User: The target is the DUF1327 domain-containing protein from Escherichia.

Target sequence: MKKYDMTVKSLNLENENVGAVLVVCSSQTPSIPLFTIRIDIERQEDVNLSFYELLALKKAATLIQQIADDLAVTA

Starting nanobody, numbered sequentially: QVQLQESGGGLVQAGGSLRLSCVASGRTAKRRSKVWFRQAPGKERKFVAAITGNARIDAESVKGRFTISRDNAKNTVHLQMNSLKPEDTAVYYCHSRKKKKKGKYWGKGTQVTVSS

Predicted structure:
Amino acid sequence: MKKYDMTVKSLNLENENVGAVLVVCSSQTPSIPLFTIRIDIERQEDVNLSFYELLALKKAATLIQQIADDLAVTA
Amino acid sequence: QVQLQESGGGLVQAGGSLRLSCVASGRTAKRRSKVWFRQAPGKERKFVAAITGNARIDAESVKGRFTISRDNAKNTVHLQMNSLKPEDTAVYYCHSRKKKKKGKYWGKGTQVTVSS
């Protein structure tokens, strides 16, 4: 079930970390941003940028689900 | 069990700034996300910002104006609120996410009132 669309806007490669910035939109209104997520990922040897993009997307999906769960509990 | 105490609210003119604090007491060995929500009178509680060990999340409505940060030495999370607007008027709640929950674990919140 997909209720959100997420886009990796940037990856900033540093010596020890990769800083990822993502924007999250509702799938029903994909041009309207809802959240901005900034994630630090540990730098790894012998991986390409797609590795970091995938990991950032996986982490973002988990975080957004947690926010949705928190709001549902309070409702 | 973690206890959360919010502080730093008050009355401020539009365009002004406030810095909210959320102090956690008890064990912090498995530090979970800290989340700020706000609730205006008669409205639903809304997400504002969150911080985890390696991530920060901002709602679009506060992007560029509010900054969430953490001081691990003091077990404190801050919400720096700049360029405040009357629509930011609400009770602000700090929430600590746990793996398992029973009931609601919200503090009393801190009132922020922005006058025009």

Expert: All structures and binding effects described here are computed predictions rather than laboratory measurements.

User: What does R to P at position 97, in the binder's CDR3, do?

Expert: It causes a large predicted loss. R97 lies against Q66 on the target's helix and forms salt bridges with D69 and D70. Proline cannot make those bridges, and the mutant cannot be placed reliably on the target.

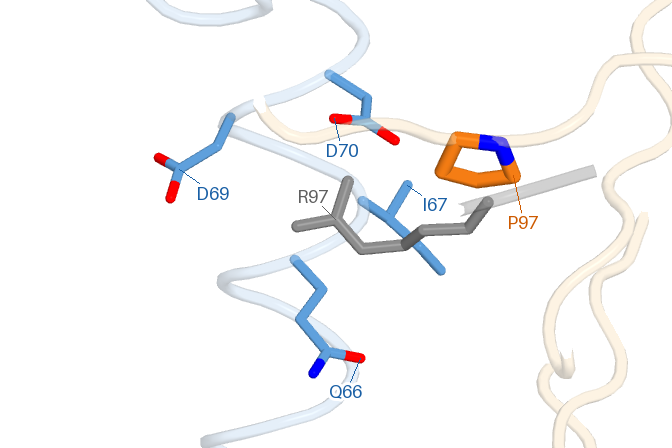
R to P at position 97 appears near target D69 and D70, with the old side chain gray, the new orange and the target blue. Throughout, dashed lines are the polar contacts of just the one model drawn; only those that persist from model to model count as bonds in the text.

User: And H to K at position 95, also in CDR3?

Expert: It comes out far behind in the prediction. Histidine only grazes target D70, whereas lysine hydrogen-bonds to its backbone. However, binder R97 loses its bridge to target D69, which may contribute.

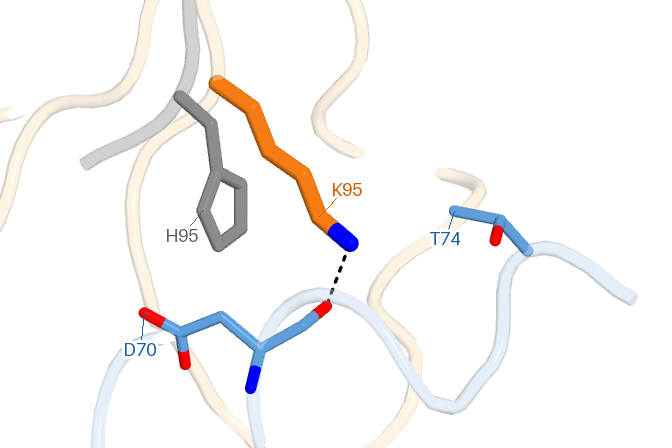
H to K at position 95 is shown with target D70 and T74.

User: What about N to Y at position 54, in CDR2?

Expert: Predicted affinity is higher, and this becomes the parent sequence. Tyrosine gives up one hydrogen bond to target D40 but keeps the backbone pairing. It also reaches K59 and L63 on the target helix, probably burying more surface.

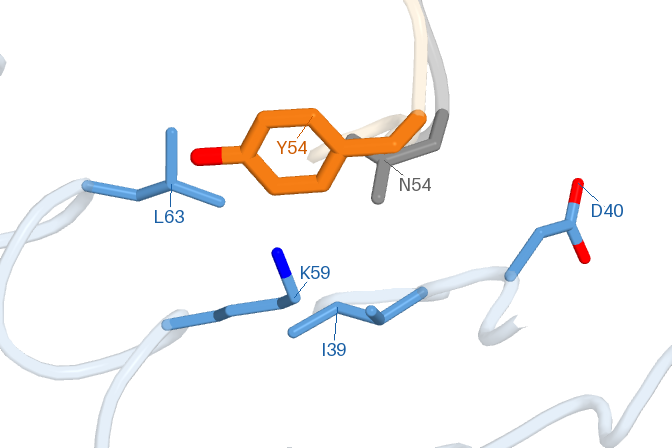
N to Y at position 54 is shown with target D40, K59 and L63.

User: The next step is T to V at position 52, in CDR2.

Expert: That is a much poorer predicted binder. T52 only brushes target L63, yet replacing its hydroxyl with a methyl leaves no dependable model of the complex. The contacts don't explain why.

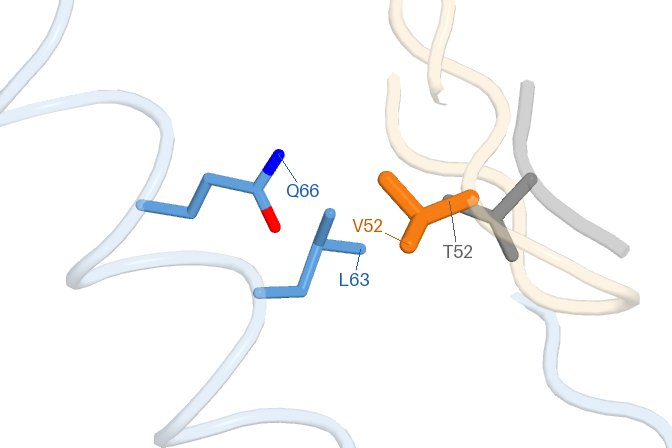
T to V at position 52 is shown with target L63 and Q66.

User: What about T to I at position 52 with I to V at position 57, both in CDR2?

Expert: Together they are predicted to impair binding severely. I52 rests against target L63, but the shorter V57 loses that residue while keeping F35, I37 and I67. Binder Y54 also leaves target K59 and L63. Either mutation could be responsible.

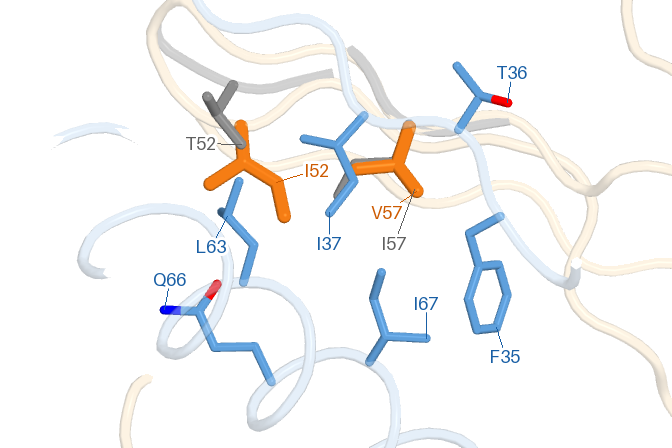
T to I at position 52 and I to V at position 57 are shown with target F35, I37, L63 and I67.

User: And G to N at position 53 with R to T at position 56, in the same loop?

Expert: The pair gives a predicted gain and is carried forward. Position 53 has no lasting target contact either way, position 56 keeps its backbone pairing with target R38, and binder H95 gains a hydrogen bond to target D70. Removing a positive charge near R38 might help, but neither mutation is tested alone.

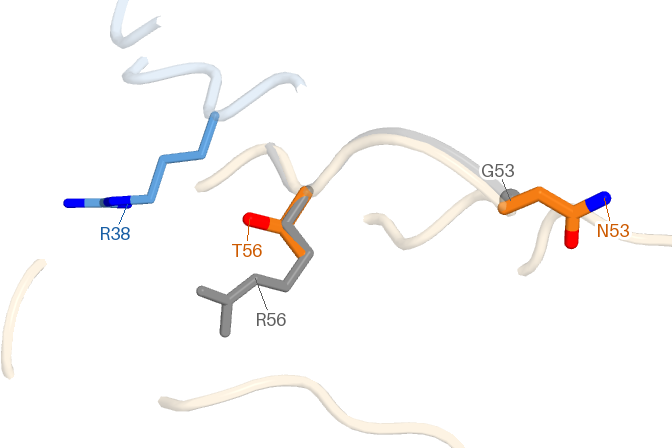
G to N at position 53 and R to T at position 56 are shown with target R38.

User: How about A to G at position 55, in CDR2, with K to Q at position 104, in CDR3?

Expert: Predicted affinity is much lower. Glycine lacks the methyl that meets target I39. Glutamine gives up lysine's salt bridge to target D70, backbone hydrogen bond to D69 and contact with V73. Both changes could matter.

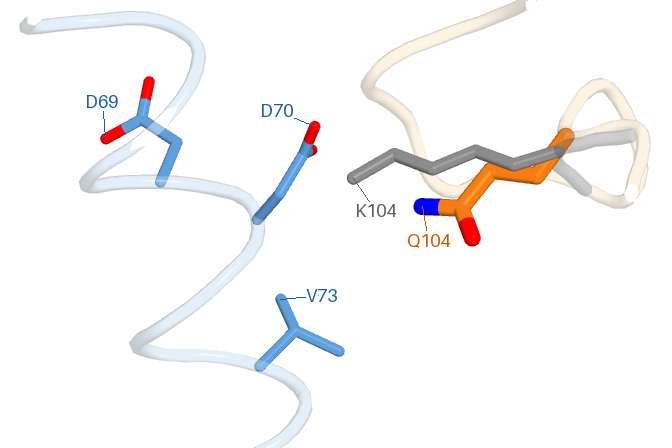
K to Q at position 104 is shown with target D69, D70 and V73.

User: What does I to T at position 57 do?

Expert: The predicted loss is large. Isoleucine fills a hydrophobic patch spanning the target's strand (F35, I37) and helix (L63, I67). Threonine adds a hydrogen bond to the target's T36 backbone but loses F35 and I67, so it is probably too small and polar.

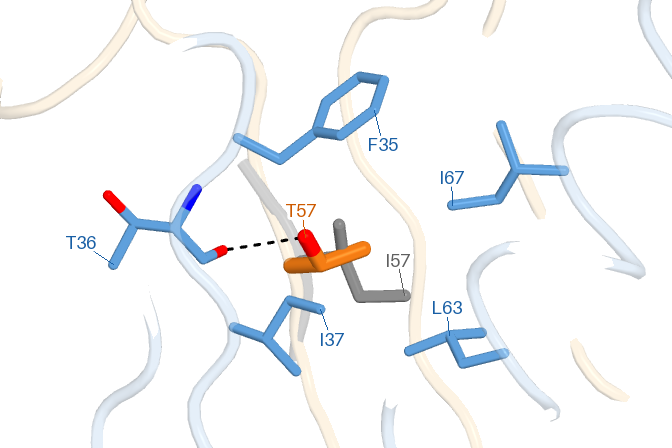
I to T at position 57 is shown with target F35, T36, I37 and I67.

User: And A to V at position 59, in CDR2, with R to D at position 97?

Expert: This comes out far behind the parent sequence in the prediction. Valine makes fuller contact with target F35, but aspartate replaces both salt bridges with a negative charge beside target D70. Repulsion is a plausible cause, though valine may contribute.

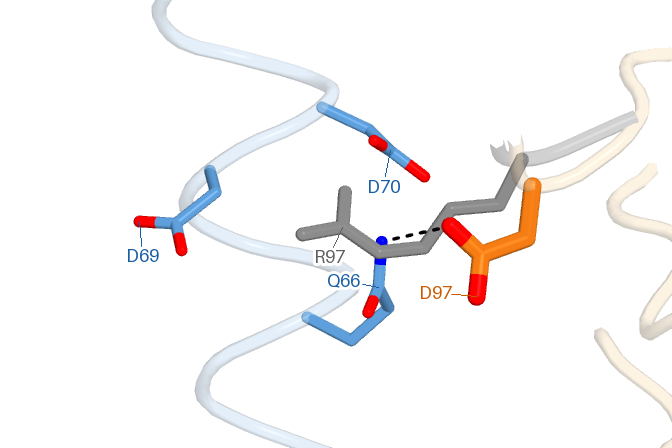
R to D at position 97 is shown with target Q66, D69 and D70.

User: What about A to G at position 59?

Expert: It is predicted to impair binding greatly. Both residues merely skim target L34 and F35, but binder K63, H95 and K104 each lose a contact. Glycine's flexibility may loosen the segment that pairs with the target strand.

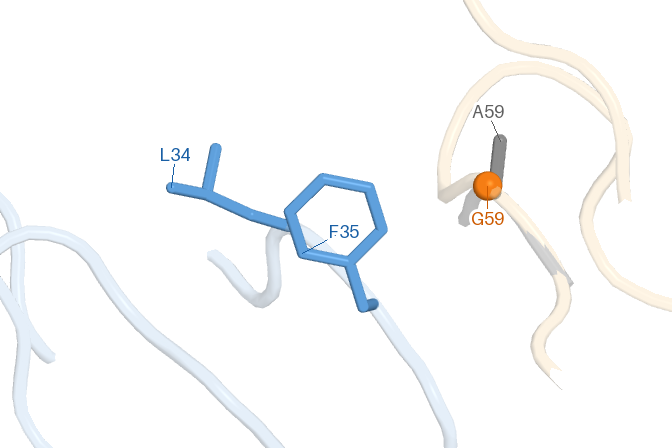
A to G at position 59 is shown with target L34 and F35.

User: How does T to D at position 56 fare?

Expert: It is a poorer predicted binder. Aspartate keeps the backbone pairing and adds a salt bridge with target R38, while binder K104 loses target V73. These contacts don't readily explain the drop.

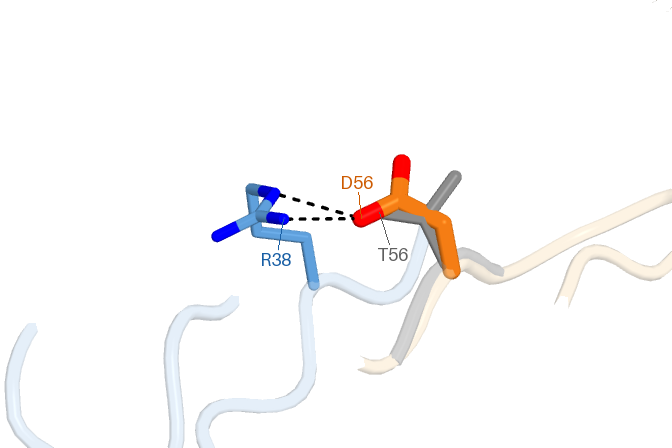
T to D at position 56 is shown with target R38.

User: What about S to I at position 33, in CDR1?

Expert: It comes out ahead in the prediction and becomes the parent sequence. Serine has no stable contact, whereas isoleucine reaches target I67, probably extending the hydrophobic interface. Neighbors rearrange: binder F47 shifts from target I67 to L71, and binder T52 gains target L63 as Y54 loses it.

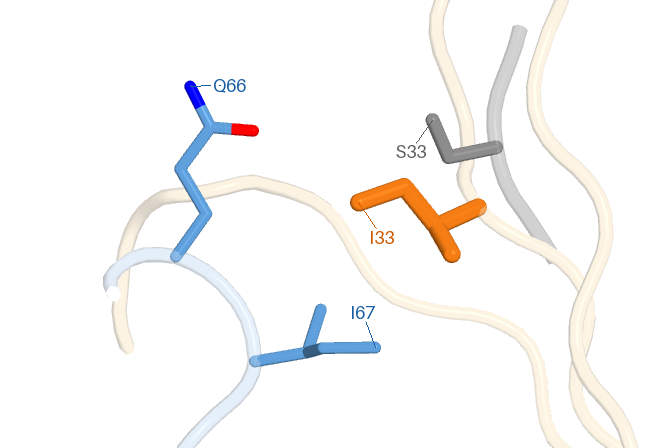
S to I at position 33 is shown with target Q66 and I67.

User: And D to E at position 58, in CDR2?

Expert: Predicted affinity is about the same, so the parent sequence stays. Glutamate keeps the backbone pairing with target T36 and adds a salt bridge to R38, with no evident benefit.

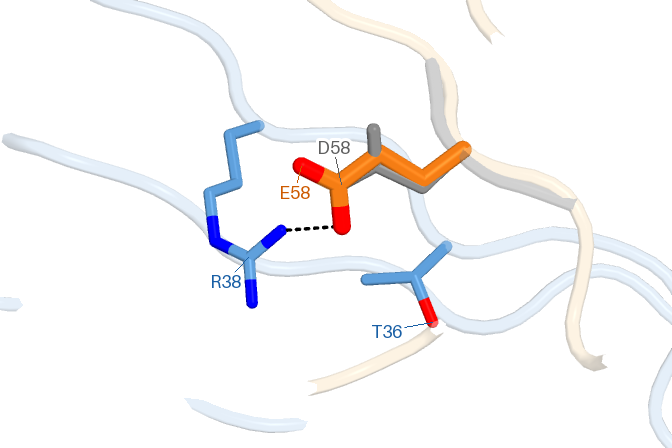
D to E at position 58 is shown with target T36 and R38.

User: What about A to N at position 55 with D to S at position 58?

Expert: They bring a large predicted loss, with no trustworthy binding arrangement. A55 normally contacts target I39, and D58 pairs with target T36. A larger polar residue may suit I39 poorly, but the two effects cannot be separated.

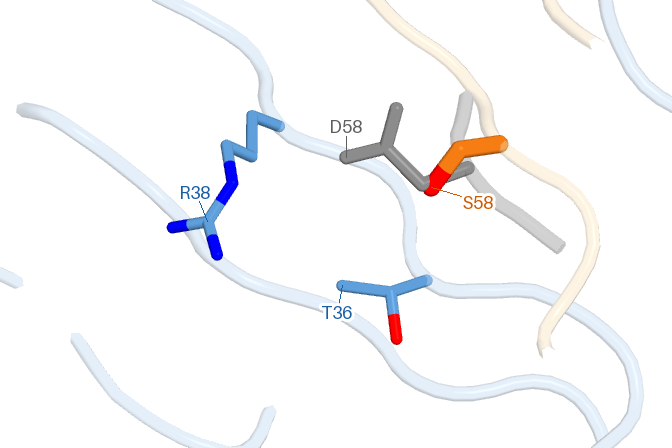
D to S at position 58 is shown with target T36 and R38.

User: What does H to K at position 95 do in the current parent sequence?

Expert: Predicted affinity is lower, though less sharply than before. Histidine's light touch on target D70 disappears, and binder I33 and R97 both lose target I67. In both backgrounds, lysine seems to disturb neighboring contacts.

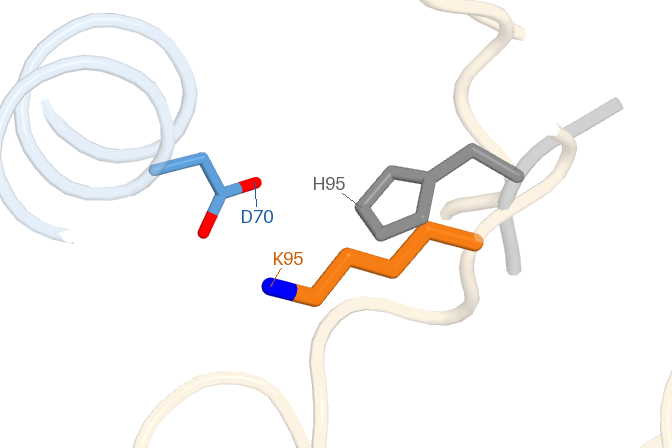
H to K at position 95 is shown with target D70.

User: And D to I at position 58?

Expert: Predicted binding is essentially unchanged, and D58 stays. Isoleucine keeps the backbone pairing with target T36 and leans against that residue, suggesting that the backbone matters more here than charge.

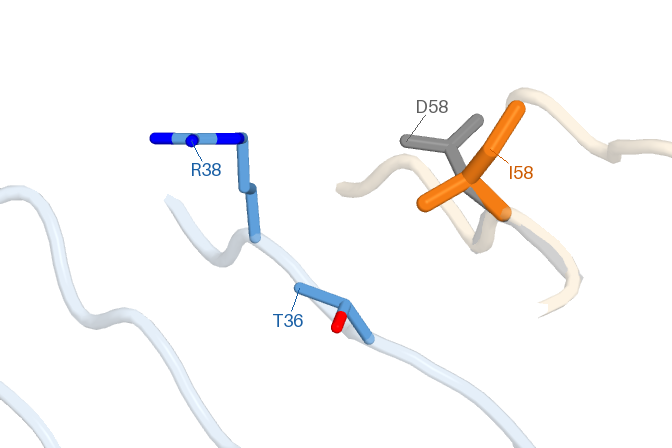
D to I at position 58 is shown with target T36 and R38.

User: How about A to D at position 55 with R to W at position 97?

Expert: The result is a far poorer predicted binder that cannot be positioned with confidence. Aspartate puts a charge where alanine meets target I39, and tryptophan cannot replace arginine's bridges to target D69 and D70. Either might be enough.

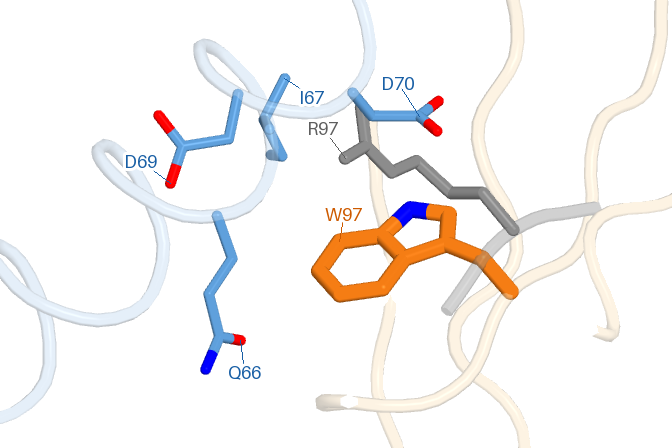
R to W at position 97 is shown with target D69 and D70.

User: And T to Y at position 52 with I to A at position 57?

Expert: Predicted affinity falls steeply. Tyrosine keeps threonine's contact with target L63, but alanine loses target F35 and L63, retaining only I37. An underfilled hydrophobic patch is a plausible cause, although tyrosine may share the blame.

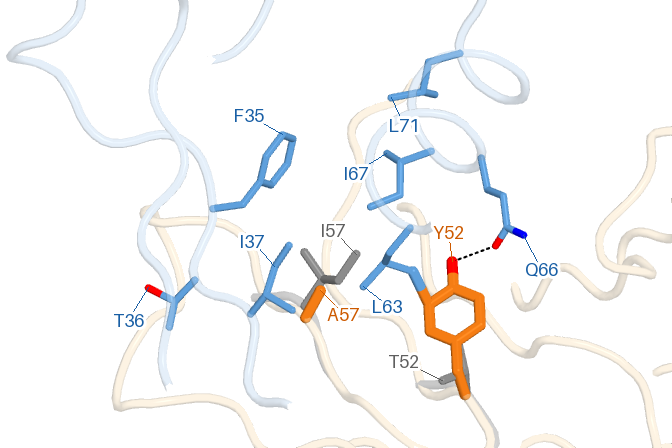
T to Y at position 52 and I to A at position 57 are shown with target F35, I37 and L63.

User: Which design is best overall, and what does this target want?

Expert: The best carries S to I at position 33, G to N at position 53, N to Y at position 54 and R to T at position 56. It is a much better predicted binder than the start, with a confidently modelled interface.

Its sequence: QVQLQESGGGLVQAGGSLRLSCVASGRTAKRRIKVWFRQAPGKERKFVAAITNYATIDAESVKGRFTISRDNAKNTVHLQMNSLKPEDTAVYYCHSRKKKKKGKYWGKGTQVTVSS

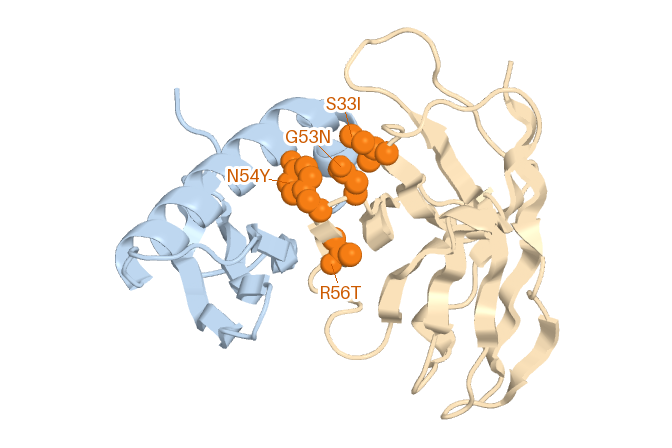
The final complex shows the target in pale blue, the binder in pale orange and the changed side chains as orange spheres.

The predictions favor backbone pairing of binder positions 54, 56, 58 and 60 with target D40, R38, T36 and L34. Position 58 tolerates acidic or hydrophobic side chains, and adding salt bridges to target R38 brings no predicted gain.

They favor hydrophobic cover for the target's strand and helix: binder I57 against F35, I37 and L63, I33 against I67, A55 against I39, Y54 against K59, and framework F37 and F47 around D70. Target D69 and D70 appear to want positive partners, supplied by binder R97 and K104.

The predictions argue against a smaller or polar residue at binder position 57, glycine at 59, aspartate at 56, lysine at 95 and replacing T52 or R97. They also favor keeping A55 and K104, though those are changed only in paired mutations.